# Side-chain swaps in a nanobody against a cold-shock protein

The target was a cold-shock protein: MATGTVKWFNTTKGYGFIQPDGGGKDVFVHASAVERAGMGPLQEGQRIQFEEARDQRTGKTAASDLQAV

The starting nanobody, numbered sequentially along its chain, was: EVQLLESGGGEVQPGGSLRLSCAASGFTKPPPYMSWYRQAPGKQREWVSTILLSGRAFYAESVKGRFTISRDNAKNTLYLQMSSLRAEDTAVYYCATDDSEDLVGYEEEDYRYWGQGTLVTVKP

This is the structural model for those sequences.
């Protein structure tokens, strides 16, 4: 499980990006993952724990299993 | 087998209203998210709206305030209430979803399942 900081979250379109603490590419996060975690809207600068999940069909990686820090 | 079937399209005058439906079948549990897309003649398919299992909804700027997305989780049916329709809303409307727990992107390629579409024509 990784930790990072919400870079931005667009509440109109329902997605955003998390900047991982260890560096590397920003990780996509969709509101569906936020809702599944039982969280309210993510805010810029929010600290968050997450897993990086790779979608086998598209090869894209997204944040899952979100938890508050 | 997962199937999505849109209905409710038709011809309407500018300023008119239509309600689209999308019946989803073959899912073992309600999809975590469902979306509407549309494709106008000669244009790329564009995102219109997404609704989550909770009923929380997101809209493209071009339709916000005029369109309302909803779902009936018991019937596994997605709806799009369109009002104040304009000529630029003329398009084939598609419902789309995926069986992953979370979307991995915001592009049409990120949805596995699509309906065949229903045509909405707003007369000039």
């Amino acid at each position: 499980m990784a930790t990072g900081t919400v870079k931005w979250f667009n509440t109109t379109k329902g997605y955003g990006f998390i900047q991982p603490d260890g560096g590397g590419k920003d990780v996509f996060v969709h509101a569906s993952a936020v809702e599944r975690a039982g969280m309210g809207p993510l805010q810029e600068g929010q600290r968050i724990q997450f897993e990086e999940a790779r979608d086998q069909r598209t090869g894209k990686t997204a944040a899952s299993d979100l938890q508050a820090v | 087998e997962v199937q999505l079937l849109e209905s409710g399209g038709g011809e309407v005058q500018p300023g008119g209203s239509l309600r689209l439906s999308c019946a989803a079948s073959g899912f073992t549990k309600p999809p975590p998210y469902m979306s509407w897309y549309r494709q106008a003649p000669g244009k790329q398919r564009e995102w219109v709206s997404t609704i989550l299992l909770s009923g929380r909804a997101f809209y493209a700027e071009s339709v916000k305030g005029r369109f309302t997305i909803s779902r009936d989780n018991a019937k596994n049916t997605l709806y799009l209430q369109m009002s104040s329709l304009r000529a630029e809303d003329t398009a084939v409307y598609y419902c789309a979803t995926d069986d992953s727990e979370d979307l991995v992107g915001y592009e049409e390629e990120d949805y596995r399942y699509w309906g065949q579409g229903t045509l909405v024509t707003v007369k000039p």

All structures and outcomes described here were computational predictions, and none was measured in a laboratory.

## 1. Asp102Ile

With Asp102Ile in CDR3, predicted binding improved. The aspartate had formed a salt bridge with target Arg36 and a hydrogen bond to the Ala33 backbone. Isoleucine instead lay against target Ala53, Arg54 and Asp55, while binder Leu103 gained contact with target Asp55 and Thr58. The new packing apparently outweighed the lost polar bonds, and this candidate became the working design.

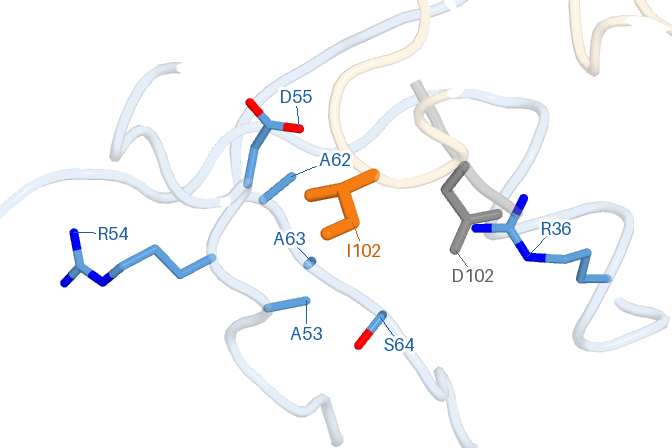
Asp102Ile, with the old side chain in gray, the new in orange, and target residues including Arg36, Ala53 and Asp55 in blue. Only one of the repeated predictions is pictured each time, with dashes for its possible hydrogen bonds; a bond that most other predictions lack is treated as absent in the text.

## 2. Leu52Gln

When Leu52Gln was introduced into CDR2, predicted binding was greatly weakened. Leucine had rested against target His30 and Ser32. The glutamine candidate could not be placed reliably, so a need for nonpolar packing here remained an inference.

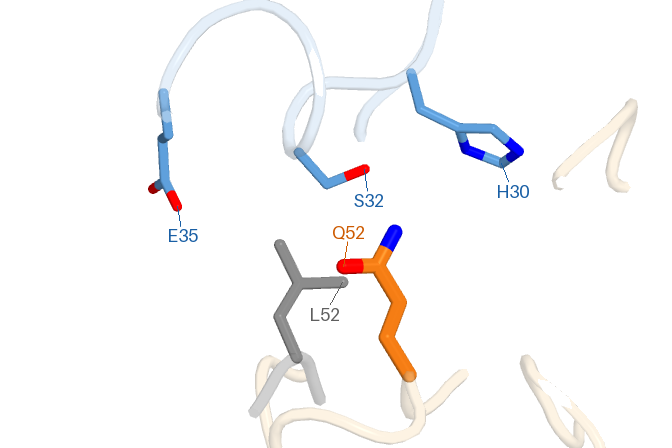
Leu52Gln beside target His30, Ser32 and Glu35.

## 3. Tyr106Phe

Tyr106Phe in CDR3 was predicted to make the nanobody a much looser binder. Tyrosine had met the target's aromatic patch of Tyr15, Phe17 and Phe28. Removing its hydroxyl left no dependable model of the complex, and the old contacts did not explain why.

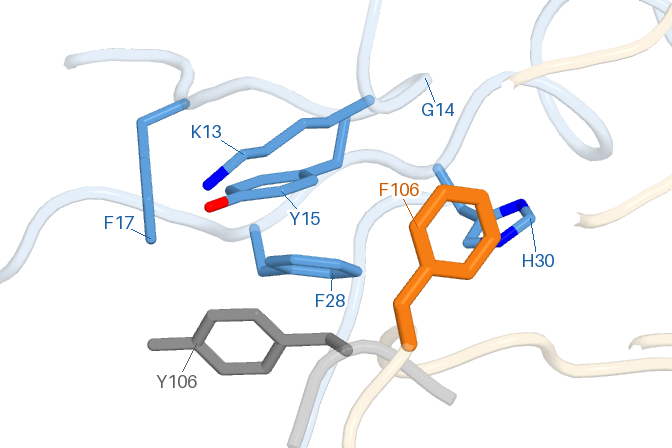
Tyr106Phe near target Tyr15, Phe17 and Phe28.

## 4. Arg112Gln

With Arg112Gln in CDR3, modelled binding held steady. Glutamine kept contact with target Arg57 and replaced a close approach of positive charges with a hydrogen bond. This seemingly favorable exchange brought no clear benefit, and the binder kept Arg112.

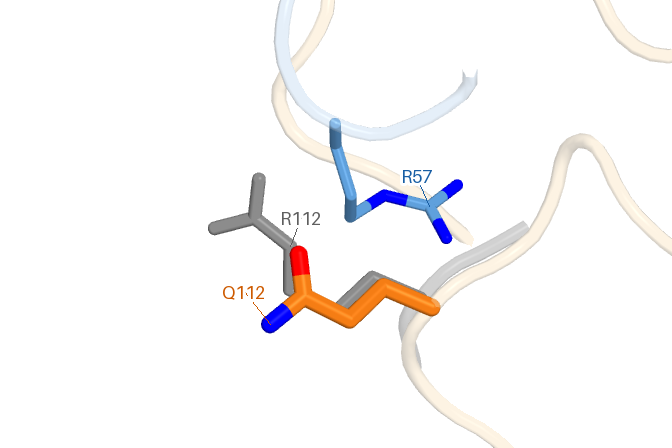
Arg112Gln beside target Arg57.

## 5. Tyr106Ile

When Tyr106Ile was introduced into the working design, predicted binding was greatly improved. Isoleucine still touched target Tyr15 and Phe28 but no longer reached Phe17. In CDR2, Leu52 regained contact with target Ala31 and Glu35, and the binder's Leu53 backbone hydrogen-bonded to that glutamate. The compact, branched side chain may have let both loops seat better. The swap was retained.

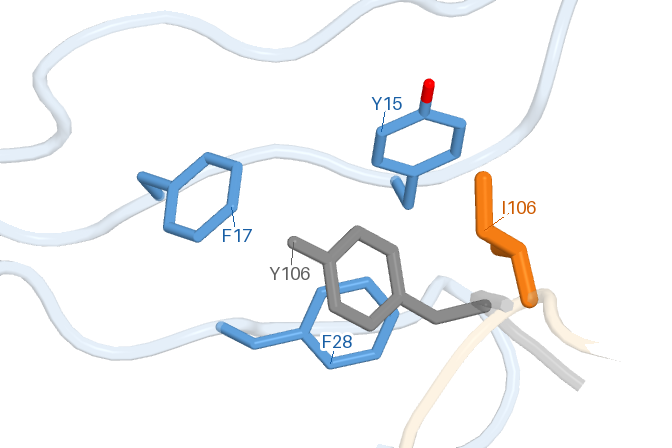
Tyr106Ile with target Tyr15, Phe17 and Phe28.

## 6. Tyr111Phe

Tyr111Phe in CDR3 gave a looser predicted binder. Either ring only grazed target Arg57, but binder Leu53 lost its bond to target Glu35, and binder Ile106 parted from target Phe28. The hydroxyl may therefore have supported the interface indirectly.

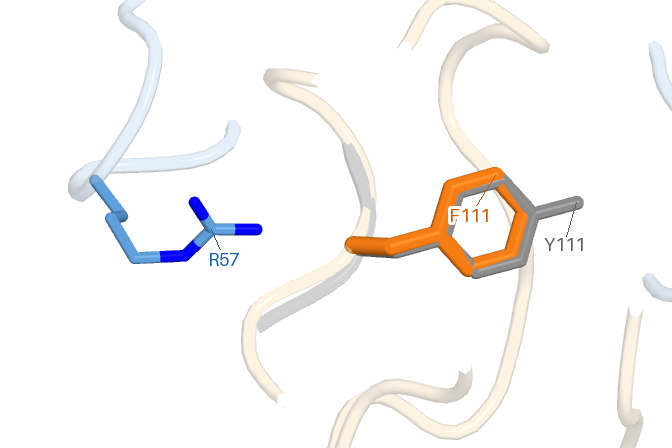
Tyr111Phe near target Arg57.

## 7. Val104Ala

With Val104Ala in CDR3, computed binding weakened sharply. Valine had sat among target Asp55, Lys60 and Ala62, whereas alanine met Phe28 and His30 in a shifted complex. Framework Trp47 also lost contact with target Lys13. A lone methyl group was probably too small to hold the loop in place.

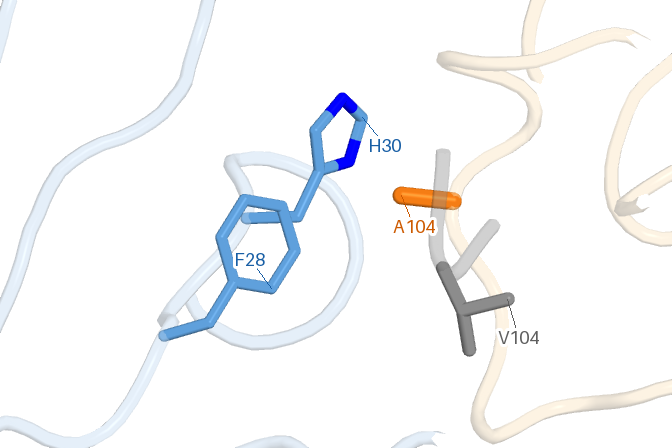
Val104Ala with target Phe28 and His30, the old binder overlaid on the new pose.

## 8. Phe58Tyr

When Phe58Tyr was introduced into CDR2, predicted binding was essentially unchanged. Both rings lay along target Thr11 through Gly14 and against Ala31, suggesting that the shared ring did the work. The working design kept phenylalanine.

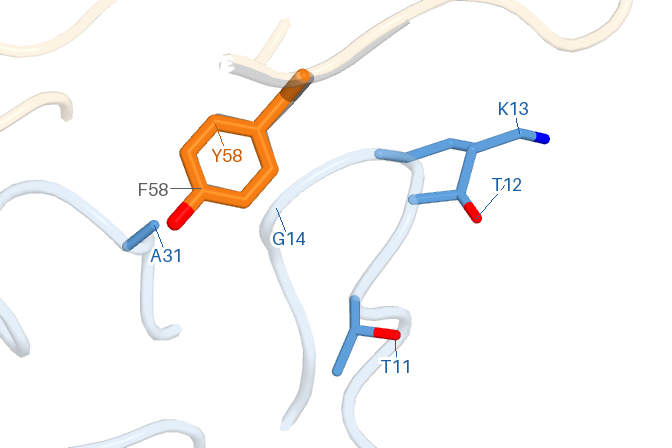
Phe58Tyr beside target Thr11 through Gly14 and Ala31.

## 9. Arg56Leu, Tyr59Phe and Val104Thr

Arg56Leu and Tyr59Phe in CDR2, together with Val104Thr in CDR3, were predicted to make a tighter binder. Position 56 stayed at the fringe of the interface, and position 59 kept its main-chain hydrogen bond with target Thr12. Threonine, shaped much like valine, gave up target Lys60 but stayed against Asp55 and Ala62, adding a hydrogen bond to Asp55. That bond may have helped, although no swap was tested alone. All three were carried forward.

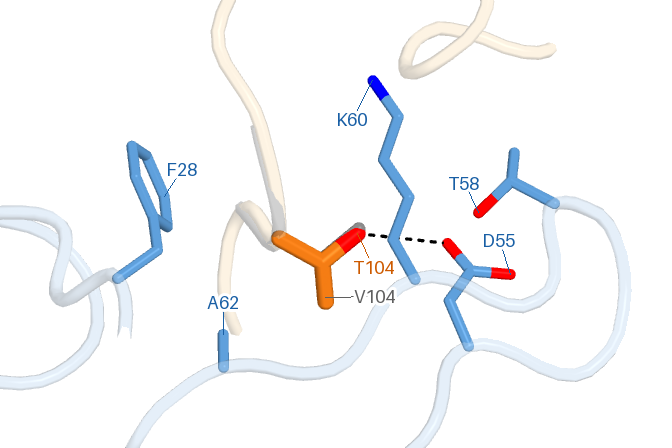
Val104Thr among target residues including Asp55, Lys60 and Ala62.

## 10. Tyr111Asn

With Tyr111Asn, modelled binding weakened greatly. Asparagine, like tyrosine, hardly reached target Arg57, yet the nanobody shifted, separating Trp47 from target Lys13, and Leu52 and Leu53 from target Glu35. Since phenylalanine had also fared worse, both ring and hydroxyl may have helped to shape CDR3.

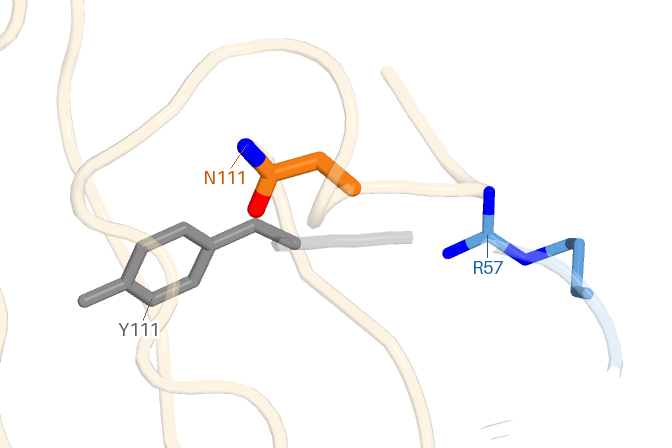
Tyr111Asn near target Arg57.

## 11. Gly105Leu

When Gly105Leu was introduced into CDR3, predicted binding was severely weakened. Glycine had only brushed target Phe28, while leucine pressed against Tyr15 and Phe28 and made a backbone hydrogen bond to Lys60. However, CDR2 lost contacts with target Ala31 and Glu35. Added bulk or reduced backbone freedom presumably disturbed the wider fit.

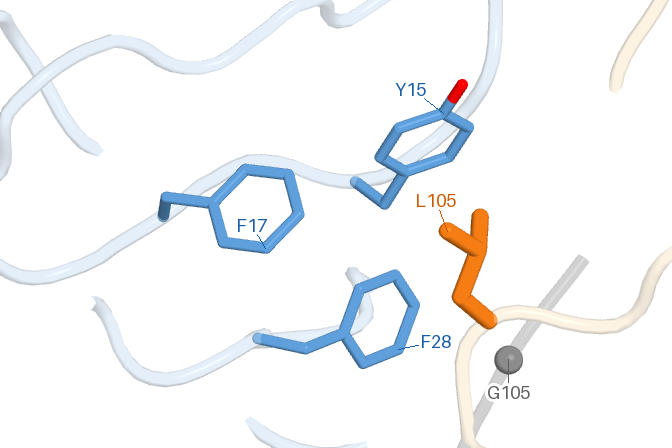
Gly105Leu with target Tyr15, Phe17 and Phe28.

## 12. Ser54Lys

Ser54Lys in CDR2 was predicted to loosen binding. The backbone hydrogen bond to target Glu35 survived, but the one from the serine hydroxyl was lost. Despite its opposite charge, lysine lay against the glutamate without forming a salt bridge, suggesting that a short donor suited the geometry better.

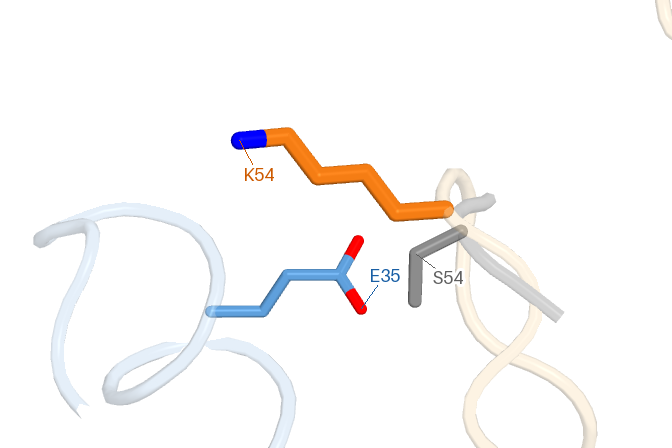
Ser54Lys beside target Glu35.

## 13. Phe59Tyr, Leu103Met and Glu107Asp

With Phe59Tyr in CDR2 and Leu103Met and Glu107Asp in CDR3, computed binding weakened sharply. Methionine preserved leucine's contacts with target His30 and Ser32, and Asp107 gained a salt bridge to target Lys60. However, binder residues 59 and 64 lost their hydrogen bonds to target Thr12, and Asp110 lost its backbone bond to target Arg57. The decline could not be assigned to any one swap.

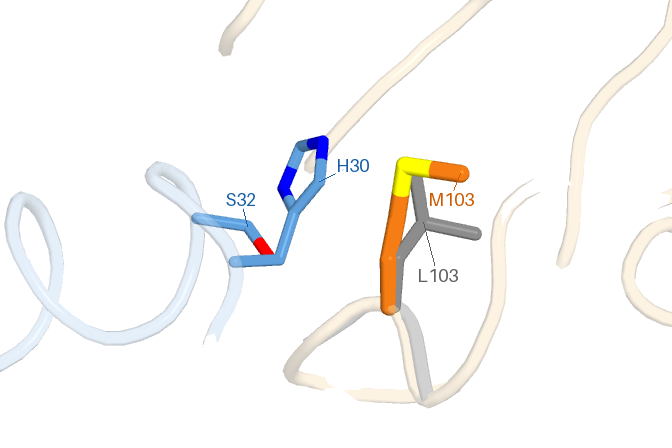
Leu103Met beside target His30 and Ser32.

## 14. Ile102Met

When Ile102Met was introduced, predicted binding stayed much the same. In the working design, isoleucine by now rested against target Ser32, Ala33 and Ser64, and methionine did likewise. The site seemed to accept either hydrophobic shape, and isoleucine was kept.

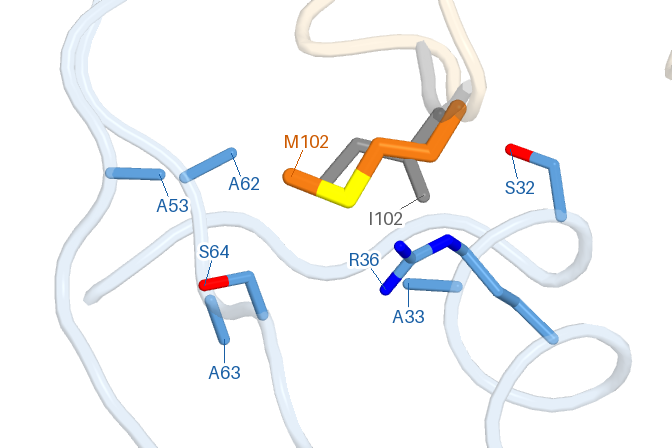
Ile102Met near target Ser32, Ala33 and Ser64.

## 15. Leu103Tyr

Leu103Tyr gave a far looser predicted binder. Leucine had leaned on target His30, with its backbone bonded to Ser32. Tyrosine instead met target Phe28, Asp55 and Lys60, and hydrogen bonds to Thr12 and Glu35 were lost elsewhere. The ring was probably too bulky for leucine's site.

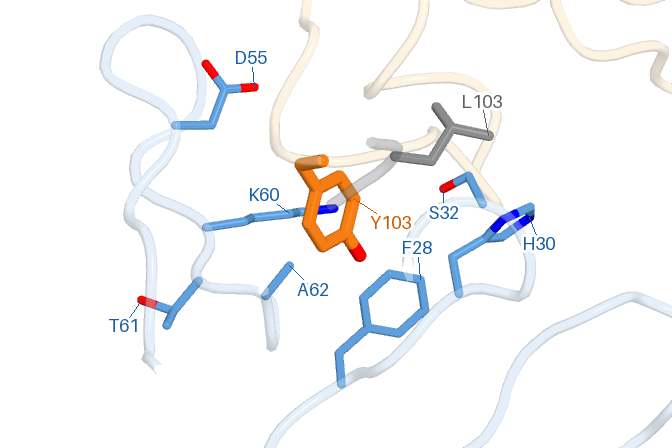
Leu103Tyr near target Phe28, His30, Asp55 and Lys60.

## 16. Ile106Phe

With Ile106Phe, modelled binding weakened greatly. The side chain moved from target Tyr15 and Phe28 to Lys13 and His30, and CDR2 lost backbone bonds to target Glu35 and Thr12. The aromatic patch apparently accommodated isoleucine better than either ring, though tyrosine's advantage over phenylalanine remained unexplained.

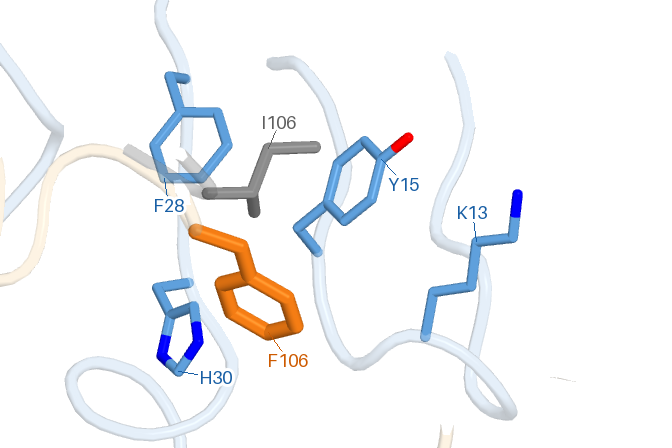
Ile106Phe with target Lys13, Tyr15, Phe28 and His30.

## 17. Asp110Phe

When Asp110Phe was introduced into CDR3, predicted binding was strongly weakened. Phenylalanine kept the backbone bond to target Arg57 and lay against Asp55, Thr58 and Lys60, but could not replace aspartate's salt bridge to that lysine. On this charged surface, extra packing seemed a poor substitute for an ion pair.

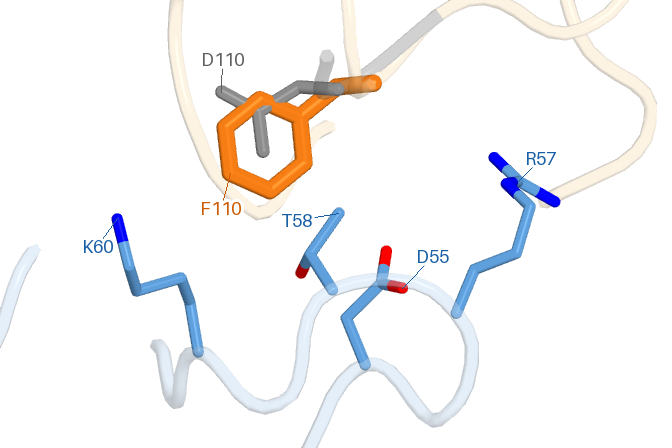
Asp110Phe with target Asp55, Arg57, Thr58 and Lys60.

## The resulting design and the target's preferences

Candidate 9 was the best overall, carrying Arg56Leu, Tyr59Phe, Asp102Ile, Val104Thr and Tyr106Ile, and was predicted to bind far better than the starting nanobody.

Its sequence was: EVQLLESGGGEVQPGGSLRLSCAASGFTKPPPYMSWYRQAPGKQREWVSTILLSGLAFFAESVKGRFTISRDNAKNTLYLQMSSLRAEDTAVYYCATDDSEILTGIEEEDYRYWGQGTLVTVKP

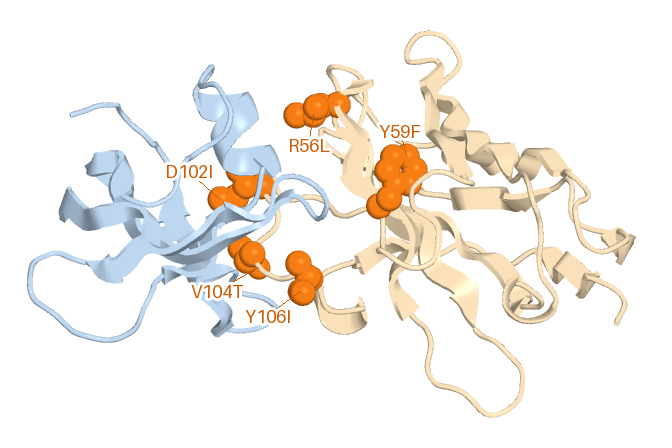
The whole complex, with the target in pale blue, the binder in pale orange, and side chains that differ from the start as orange spheres.

The predictions favored a largely hydrophobic, closely fitted center in CDR3: isoleucine or methionine at 102, leucine at 103 against target His30, glycine at 105, and isoleucine at 106 against target Tyr15 and Phe28. Position 104 did best with a branched side chain, either valine or the threonine that bonded to target Asp55.

Around this center, they favored leucine at binder position 52, an aromatic ring at 58, serine at 54 facing target Glu35, aspartate at 110 facing target Lys60, and tyrosine at 111 despite its minimal contact. They disfavored glutamine at 52, lysine at 54, alanine at 104, added bulk at 103 or 105, and phenylalanine at 106 or 110. New local contacts tended not to pay when CDR2 lost part of its hold on target Thr12 or Glu35.